Biochemist: The target is an ESAT-6-like protein from an unclassified Rhodococcus: MRTDVAHMHATATRVSVLADELWDDVESLRREAEAVMTMDWTGEASDSHAALWQEWVESARAVIGALSGDATLIHRAADQYDAAEVTSASAISKLNMD

The starting antibody Fv, numbered sequentially along each chain, heavy (HC) and light (LC), is: VH: QVQLQESGAEVMKPGASVKISCKATGYTFTSYRIEWVKQRPGHGLEWIGEINLGRDFPYYNEKFKGKATFTADTSSNTAYMQLSSLTSEDSAVYYCARSRGTLDYWGQGTTLTVSS VL: DIELTQSPATLSVTPGDSVSLSCRASQSIINMLHWYQQKSHESPRLLIKYASTLMSGIPSRFSGSGSGTDFTLSINSVETEDFGMYFCQQSYSSVYTFGGGTKLEIK

Folding the sequences together gives this model.
């Protein structure tokens, strides 16, 4: 049980790190794509690609936000699980006072 | 551990150029971006731009295009920002910071004074 | 550019008080909001990333909340070492911007 809580916290930390790495990759692609769109494309075709690109960026950011939120929720769940285990151990100890 | 060491304070005349250095230690230099930030009293913090060292790709805030130029030397783990055509508006503290999504470690700041 | 408006500009408190600092974005930035502390004559220090994720080594009396446009940094029982400037920063846009800051000072 304690090993499970420790693994939950370690997992949450790892998810937070992955969110940062994913963010860095998305930002790199966004900046490079913006440079290409402004230098090589002009007019309505460029505008259409910009709108589609913005939708893609919004979707990627939503995934990053969800990963960051999942890390927070896992930390909270691990803490609640730890608290419930202490409460249950207390209740079992009380019942076993034979 | 992770450290960003900036070059020392500079006093410059209008019209000159200056090059500020940011030496990184304690991590894999090319795995992070270097962000550059300007701080003036009464103007808060302004993001100048960044250089992606793994992709060798500088990206500038439009406000600073033509003013700032980012370069790096991966053999010495050092990033540089050159500021050109200096005016009194360029007097500020300049920070470098490493980034992989957020600016988690900052240099100590370089004070630039531009005076006639 | 995305504007970040911080309020109040100055917050005067006694150690032991609990406080909340506000950051409002001019458009939704989902949770791409980060909080920094800058003490006098020091570099900024990242406290909280993605609105609510506390950085390693930052005291648990600090917490962050919010999403979309309205964000809050909370300090439960302010300590003397907490006085200084607090900035929010967004990474939603390709152009990062900072809020104007909130000065936390002793009453």
């Amino acid at each position: 049980m304690r090993t499970d809580v420790a693994h939950m916290h370690a997992t949450a930390t790892r998810v937070s790190v992955l969110a940062d790495e994913l963010w860095d990759d998305v930002e790199s692609l966004r900046r490079e794509a913006e440079a290409v769109m402004t230098m090589d494309w002009t007019g309505e075709a460029s505008d259409s690609h910009a709108a589609l690109w913005q939708e893609w960026v919004e979707s990627a950011r939503a995934v990053i936000g969800a990963l960051s939120g999942d890390a927070t929720l896992i930390h909270r769940a691990a803490d609640q699980y730890d608290a419930a285990e202490v409460t249950s151990a207390s209740a079992i100890s009380k019942l076993n006072m034979d | 551990q992770v450290q960003l060491q900036e070059s020392g304070a500079e006093v410059m005349k209008p019209g000159a150029s200056v090059k500020i250095s940011c030496k990184a230690t304690g991590y894999t230099f090319t795995s992070y971006r270097i962000e550059w930030v300007k701080q003036r009293p009464g103007h808060g913090l302004e993001w100048i731009g960044e250089i992606n060292l793994g992709r060798d790709f500088p990206y500038y805030n439009e406000k600073f295009k033509g003013k700032a130029t980012f370069t790096a030397d991966t053999s010495s783990n050092t990033a540089y920002m050159q500021l050109s055509s200096l005016t009194s508006e360029d007097s500020a503290v300049y920070y470098c910071a490493r980034s992989r999504g957020t600016l988690d470690y900052w240099g100590q700041g370089t004070t630039l004074t531009v005076s006639s | 550019d995305i504007e970040l408006t911080q309020s109040p500009a100055t917050l005067s408190v006694t150690p032991g008080d609990s406080v909340s600092l506000s950051c409002r974005a001019s458009q939704s930035i989902i949770n791409m909001l980060h909080w920094y502390q800058q003490k006098s004559h020091e570099s900024p220090r990242l406290l909280i990333k993605y609105a609510s994720t506390l950085m390693s080594g930052i005291p648990s009396r600090f917490s962050g909340s919010g999403s979309g446009t309205d964000f809050t940094l909370s300090i439960n029982s302010v300590e003397t070492e907490d006085f200084g400037m607090y900035f929010c920063q967004q990474s939603y846009s390709s152009v990062y911007t900072f809020g104007g800051g909130t000065k936390l000072e002793i009453k």

Structural biologist: All structures and binding outcomes here are computed predictions, unsupported by experiment.

Biochemist: What does HC R55N do?

Structural biologist: The starting design has no reliable placement on the target, so HC Arg55 has no assignable partners. Predicted binding is reduced. The mutant cannot be placed either, leaving the cause unclear, and the starting design remains the incumbent.

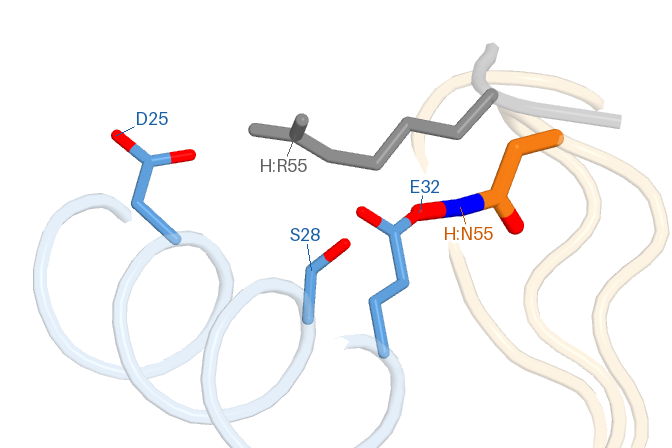
HC R55N, with the old side chain gray, the new one orange, and target Asp25, Ser28 and Glu32 blue. Throughout, dashed lines are the polar contacts of just the one model drawn; only those that persist from model to model count as bonds in the text.

Biochemist: And HC Y59F + LC T53N?

Structural biologist: Again, the old contacts are unknown. The pair is predicted to improve binding and is kept. A credible pose emerges, with HC Phe59 against target Arg31 and LC Asn53 hydrogen-bonding to target Thr72 and the Ser68 backbone. Either mutation could be responsible.

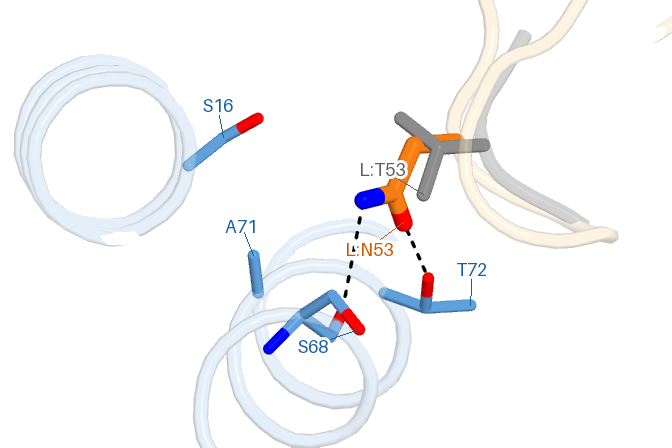
LC T53N beside target Ser16, Ser68, Ala71 and Thr72.

Biochemist: What about LC S94W?

Structural biologist: LC Ser94 hydrogen-bonds to target Glu34 and, through its backbone, Arg31. The predicted loss is large, so serine stays. The mutant has no dependable pose; perhaps this version of the interface cannot accommodate the bulky indole.

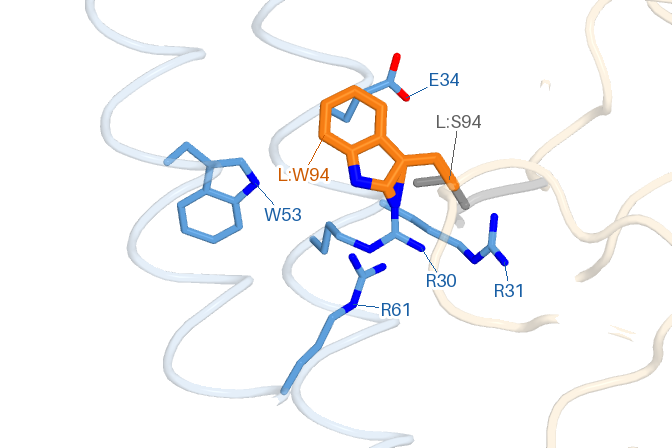
LC S94W with target Arg30, Arg31, Glu34, Trp53 and Arg61.

Biochemist: How does LC M32F fare?

Structural biologist: LC Met32, in CDR-L1, rests against target Trp23 and Arg61. Predicted binding is improved, making this the incumbent. Phenylalanine keeps both partners and adds target Ile64, while the LC Ser91 backbone gains a hydrogen bond to Trp23. A rigid ring probably fills this largely nonpolar patch better.

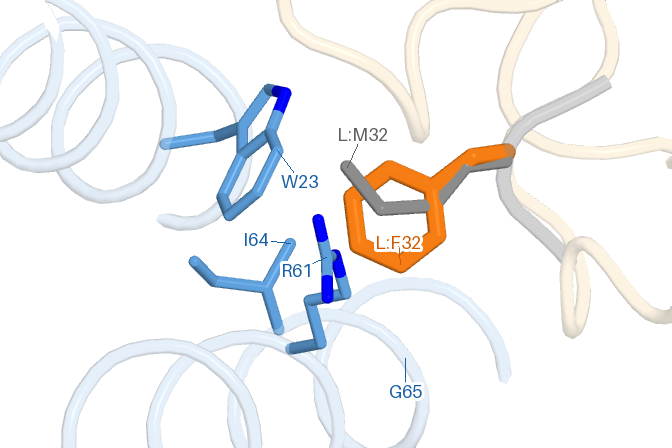
LC M32F among target Trp23, Arg61, Ile64 and Gly65.

Biochemist: What happens with LC I30N + LC Y50Q?

Structural biologist: LC Ile30 touches target Arg61; LC Tyr50 hydrogen-bonds to target Asp20 and lies against Ile64 and Ser68. The pair is predicted to impair binding and is dropped. Asn30 has no stable partner, Gln50 keeps only Ser68, and losses elsewhere include the HC Arg33 salt bridge to target Glu27. The amides seem to sacrifice useful packing, though the blame cannot be divided.

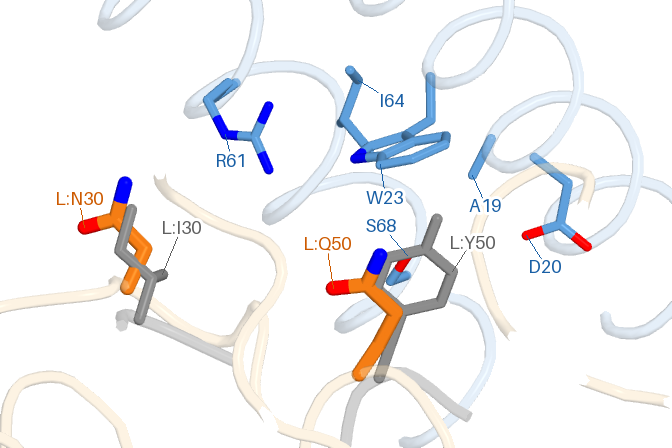
LC I30N + LC Y50Q near target Asp20, Arg61, Ile64 and Ser68.

Biochemist: And HC R33K, in CDR-H1?

Structural biologist: HC Arg33 forms salt bridges with target Asp24 and Glu27, close to the like-charged Arg31. This is a predicted gain and carries forward. Lysine keeps Asp24, releases Glu27 and hydrogen-bonds to target Ser28. Its smaller charged group may fit better, although Arg31 is still nearby.

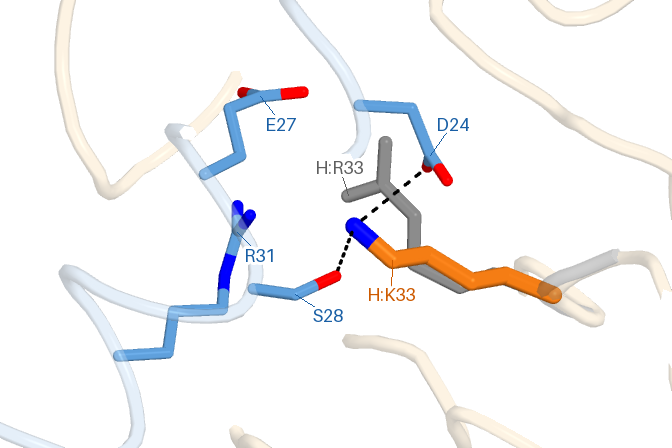
HC R33K with target Asp24, Glu27, Ser28 and Arg31.

Biochemist: What comes of LC N31D + LC F32W?

Structural biologist: LC Asn31 hydrogen-bonds to target Ser68 and the Gly65 backbone, while LC Phe32 contacts target Trp23, Arg61 and Ile64. Predicted binding is sharply reduced, and the incumbent stands. The pose moves: Asp31 loses its hold, and Trp32 trades Ile64 for target Val57 and Glu58. Aspartate lacks asparagine's hydrogen-bond donor and tryptophan may be too large; either could matter.

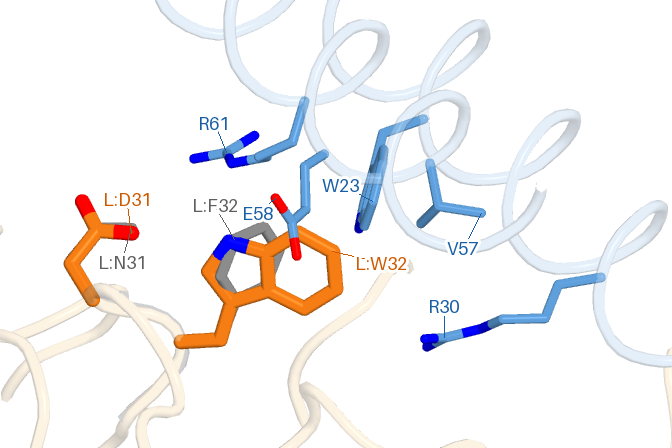
LC N31D + LC F32W near target Trp23, Val57, Glu58 and Arg61, with the old binder overlaid on the new pose.

Biochemist: How about LC S91Y?

Structural biologist: LC Ser91, in CDR-L3, bonds through its backbone to target Trp23. The mutation brings a predicted loss and is discarded. Tyrosine keeps that bond and leans on Trp23, and LC Tyr50 gains target Ala19, but LC Tyr96 stops packing against target Glu27. The added bulk may disturb its own loop.

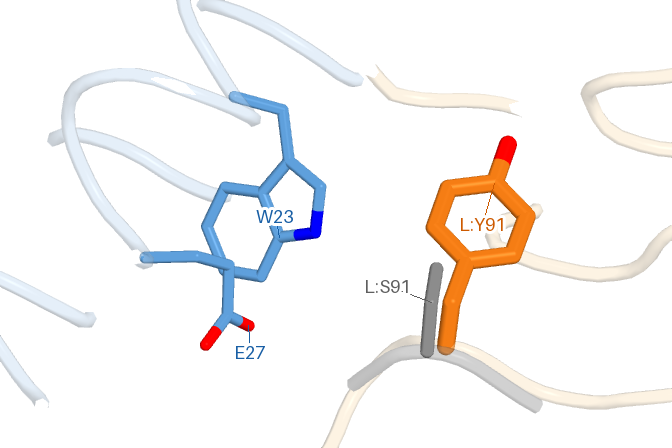
LC S91Y beside target Trp23 and Glu27.

Biochemist: What does the reversion HC F59Y do?

Structural biologist: HC Phe59, in CDR-H2, lies against target Arg31. Predicted binding is essentially unchanged, so phenylalanine stays. Tyrosine adds a hydrogen bond to target Glu34, while LC Tyr50 loses target Ile64. This suggests that LC T53N mattered more in the earlier pair, though the background has since changed.

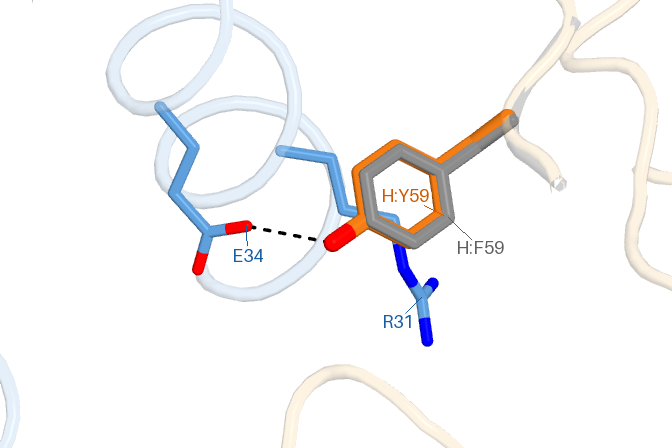
HC F59Y with target Arg31 and Glu34.

Biochemist: And HC S99Y + LC S94W?

Structural biologist: HC Ser99, in CDR-H3, has no consistent partner; LC Ser94 hydrogen-bonds to target Arg30, Glu34 and, by its backbone, Arg31. The pair is predicted to improve binding and becomes the incumbent. Tyr99 meets target Asp24 and Glu27, hydrogen-bonding to the latter. Trp94 keeps the backbone bond and covers target Trp23, Glu27, Arg30 and Val57, although LC Tyr50 loses target Asp20. Broader packing plausibly helps. Since S94W alone fared badly, its fit may depend on Tyr99 or the intervening LC M32F and HC R33K.

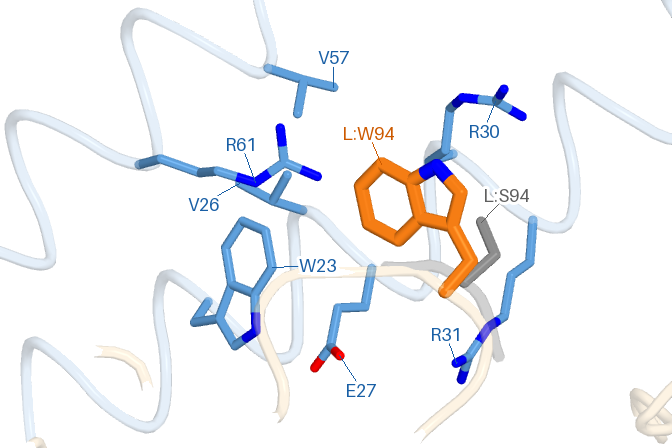
LC S94W among target Trp23, Glu27, Arg30, Arg31 and Val57.

Biochemist: What about HC F59Y + HC G101T?

Structural biologist: HC Phe59 contacts target Arg31, and HC Gly101 only grazes target Asp20 and Asp24. There is a large predicted loss, so neither mutation is kept. Tyr59 reaches target Glu34, and Thr101 hydrogen-bonds to Asp20 and presses against target Trp23 and Asp24. However, HC Tyr99 loses its packing with Asp24, as does LC Lys49 with Asp20. Because F59Y alone was neutral earlier, I suspect threonine crowds its neighbours or strains CDR-H3.

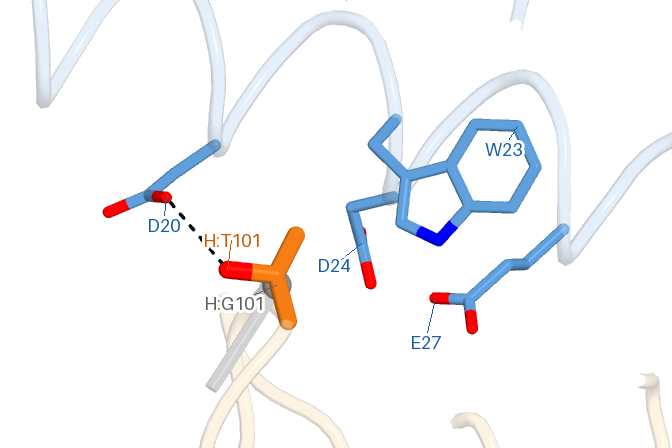
HC G101T near target Asp20, Trp23, Asp24 and Glu27.

Biochemist: How does HC Y99A + LC N53F compare?

Structural biologist: HC Tyr99 engages target Asp24 and Glu27; LC Asn53 bonds to target Ser68 and Thr72. Predicted binding is about the same, and the incumbent holds. Ala99 makes no lasting contact, whereas Phe53 touches target Ser16, Ala71 and His75 and bonds through its backbone to Thr72. LC Tyr50 also regains its bond to target Asp20. Gains may offset losses, or both changes may matter little.

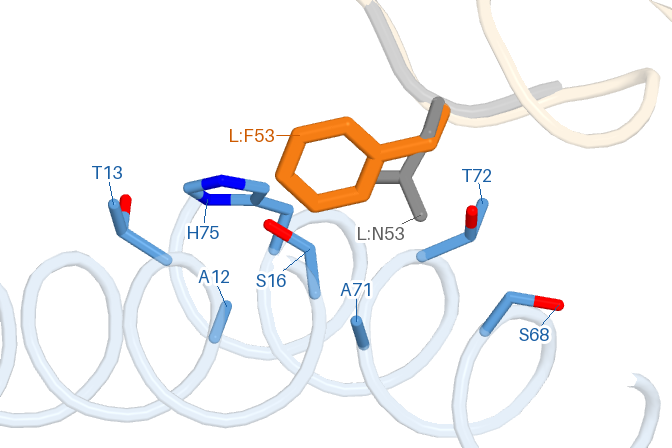
LC N53F with target Ser16, Ala71, Thr72 and His75.

Biochemist: And HC F59Y alone on this incumbent?

Structural biologist: HC Phe59 still rests on target Arg31. Predicted binding is effectively unchanged, and phenylalanine remains. Tyrosine adds packing and a hydrogen bond with target Glu34, perhaps merely replacing bonds to water. That points to HC G101T as the damaging member of its pair.

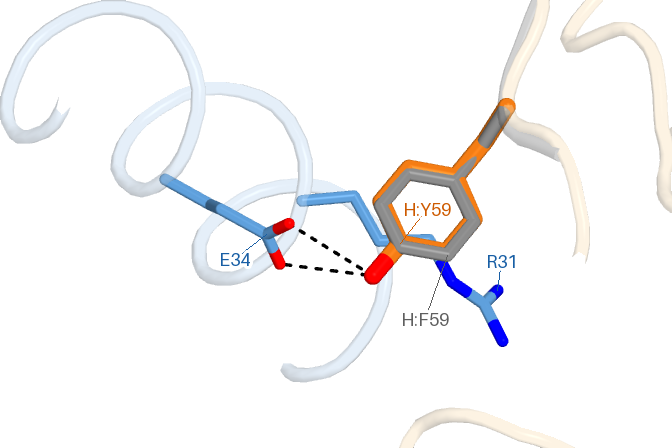
HC F59Y beside target Arg31 and Glu34.

Biochemist: What does HC R100K + LC Y96P do?

Structural biologist: HC Arg100 contacts target Asp24 and salt-bridges to Glu21; LC Tyr96 packs and hydrogen-bonds with target Glu27. Predicted binding holds level, and the pair is not adopted. Lys100 retains the packing without the salt bridge, and Pro96 just brushes target Arg31. The contacts do not explain why so little changes.

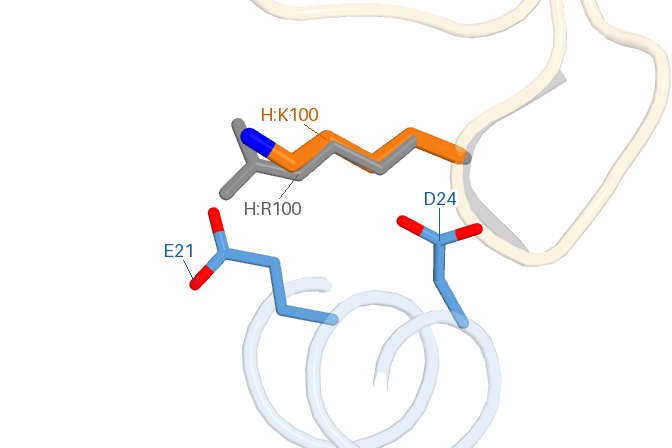
HC R100K with target Glu21 and Asp24.

Biochemist: And LC N31L + LC S52Y?

Structural biologist: LC Asn31 hydrogen-bonds to target Ser68 and the Gly65 backbone, and LC Ser52 to target Thr72. Predicted binding is reduced, leaving the incumbent in place. Leu31 still touches Gly65 and Tyr52 touches Thr72, but those hydrogen bonds disappear. Small polar groups probably suit this stretch of helix better, though neither mutation is isolated.

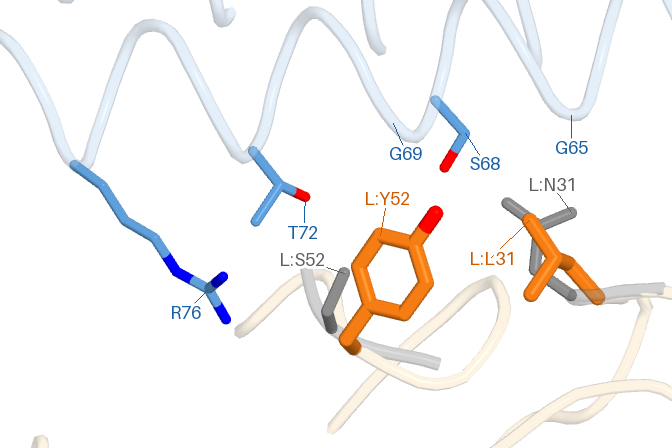
LC N31L + LC S52Y along target Gly65, Ser68, Gly69, Thr72 and Arg76.

Biochemist: Which design comes out best overall?

Structural biologist: The one carrying HC R33K + HC Y59F + HC S99Y + LC M32F + LC T53N + LC S94W, whose predicted binding is greatly improved over the start: VH: QVQLQESGAEVMKPGASVKISCKATGYTFTSYKIEWVKQRPGHGLEWIGEINLGRDFPFYNEKFKGKATFTADTSSNTAYMQLSSLTSEDSAVYYCARYRGTLDYWGQGTTLTVSS VL: DIELTQSPATLSVTPGDSVSLSCRASQSIINFLHWYQQKSHESPRLLIKYASNLMSGIPSRFSGSGSGTDFTLSINSVETEDFGMYFCQQSYSWVYTFGGGTKLEIK

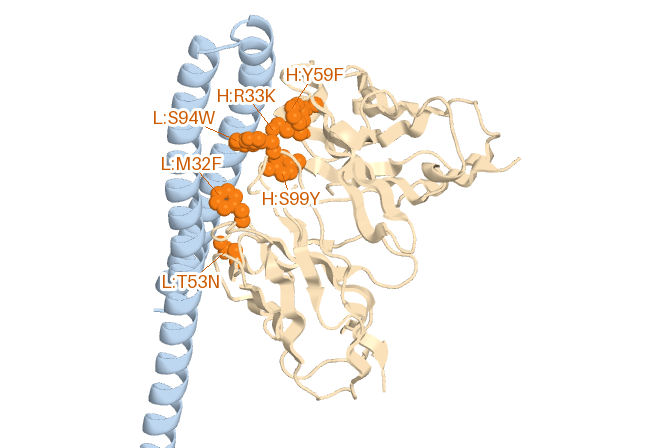
The final complex, with the target pale blue, the binder pale orange and side chains that differ from the start as orange spheres.

Biochemist: So what does this target want from a binder?

Structural biologist: The predictions favor aromatic packing around target Trp23, Val57, Arg61 and Ile64: phenylalanine at LC 32, probably tyrosine at LC 50 and, only in a suitable background, tryptophan at LC 94. Along target Gly65, Ser68 and Thr72, they favor small hydrogen-bonding residues at LC 31, 52 and 53, although 53 accepts phenylalanine in one pairing.

The target's acidic Asp20, Glu21 and Asp24 are met by LC Lys49, HC Arg100 and HC Lys33, with lysine preferred over arginine at HC 33. Target Arg31 pairs with HC Glu50 and accepts phenylalanine or tyrosine at HC 59. HC Tyr99 and LC Tyr96 bond to target Glu27, but each is replaceable within a double mutant.

The predictions argue against threonine for HC Gly101, tyrosine at LC 91, and paired changes that strip hydrogen bonds from LC 31 or packing from LC 30 and 50. Extra contacts need not improve predicted binding when they displace existing ones.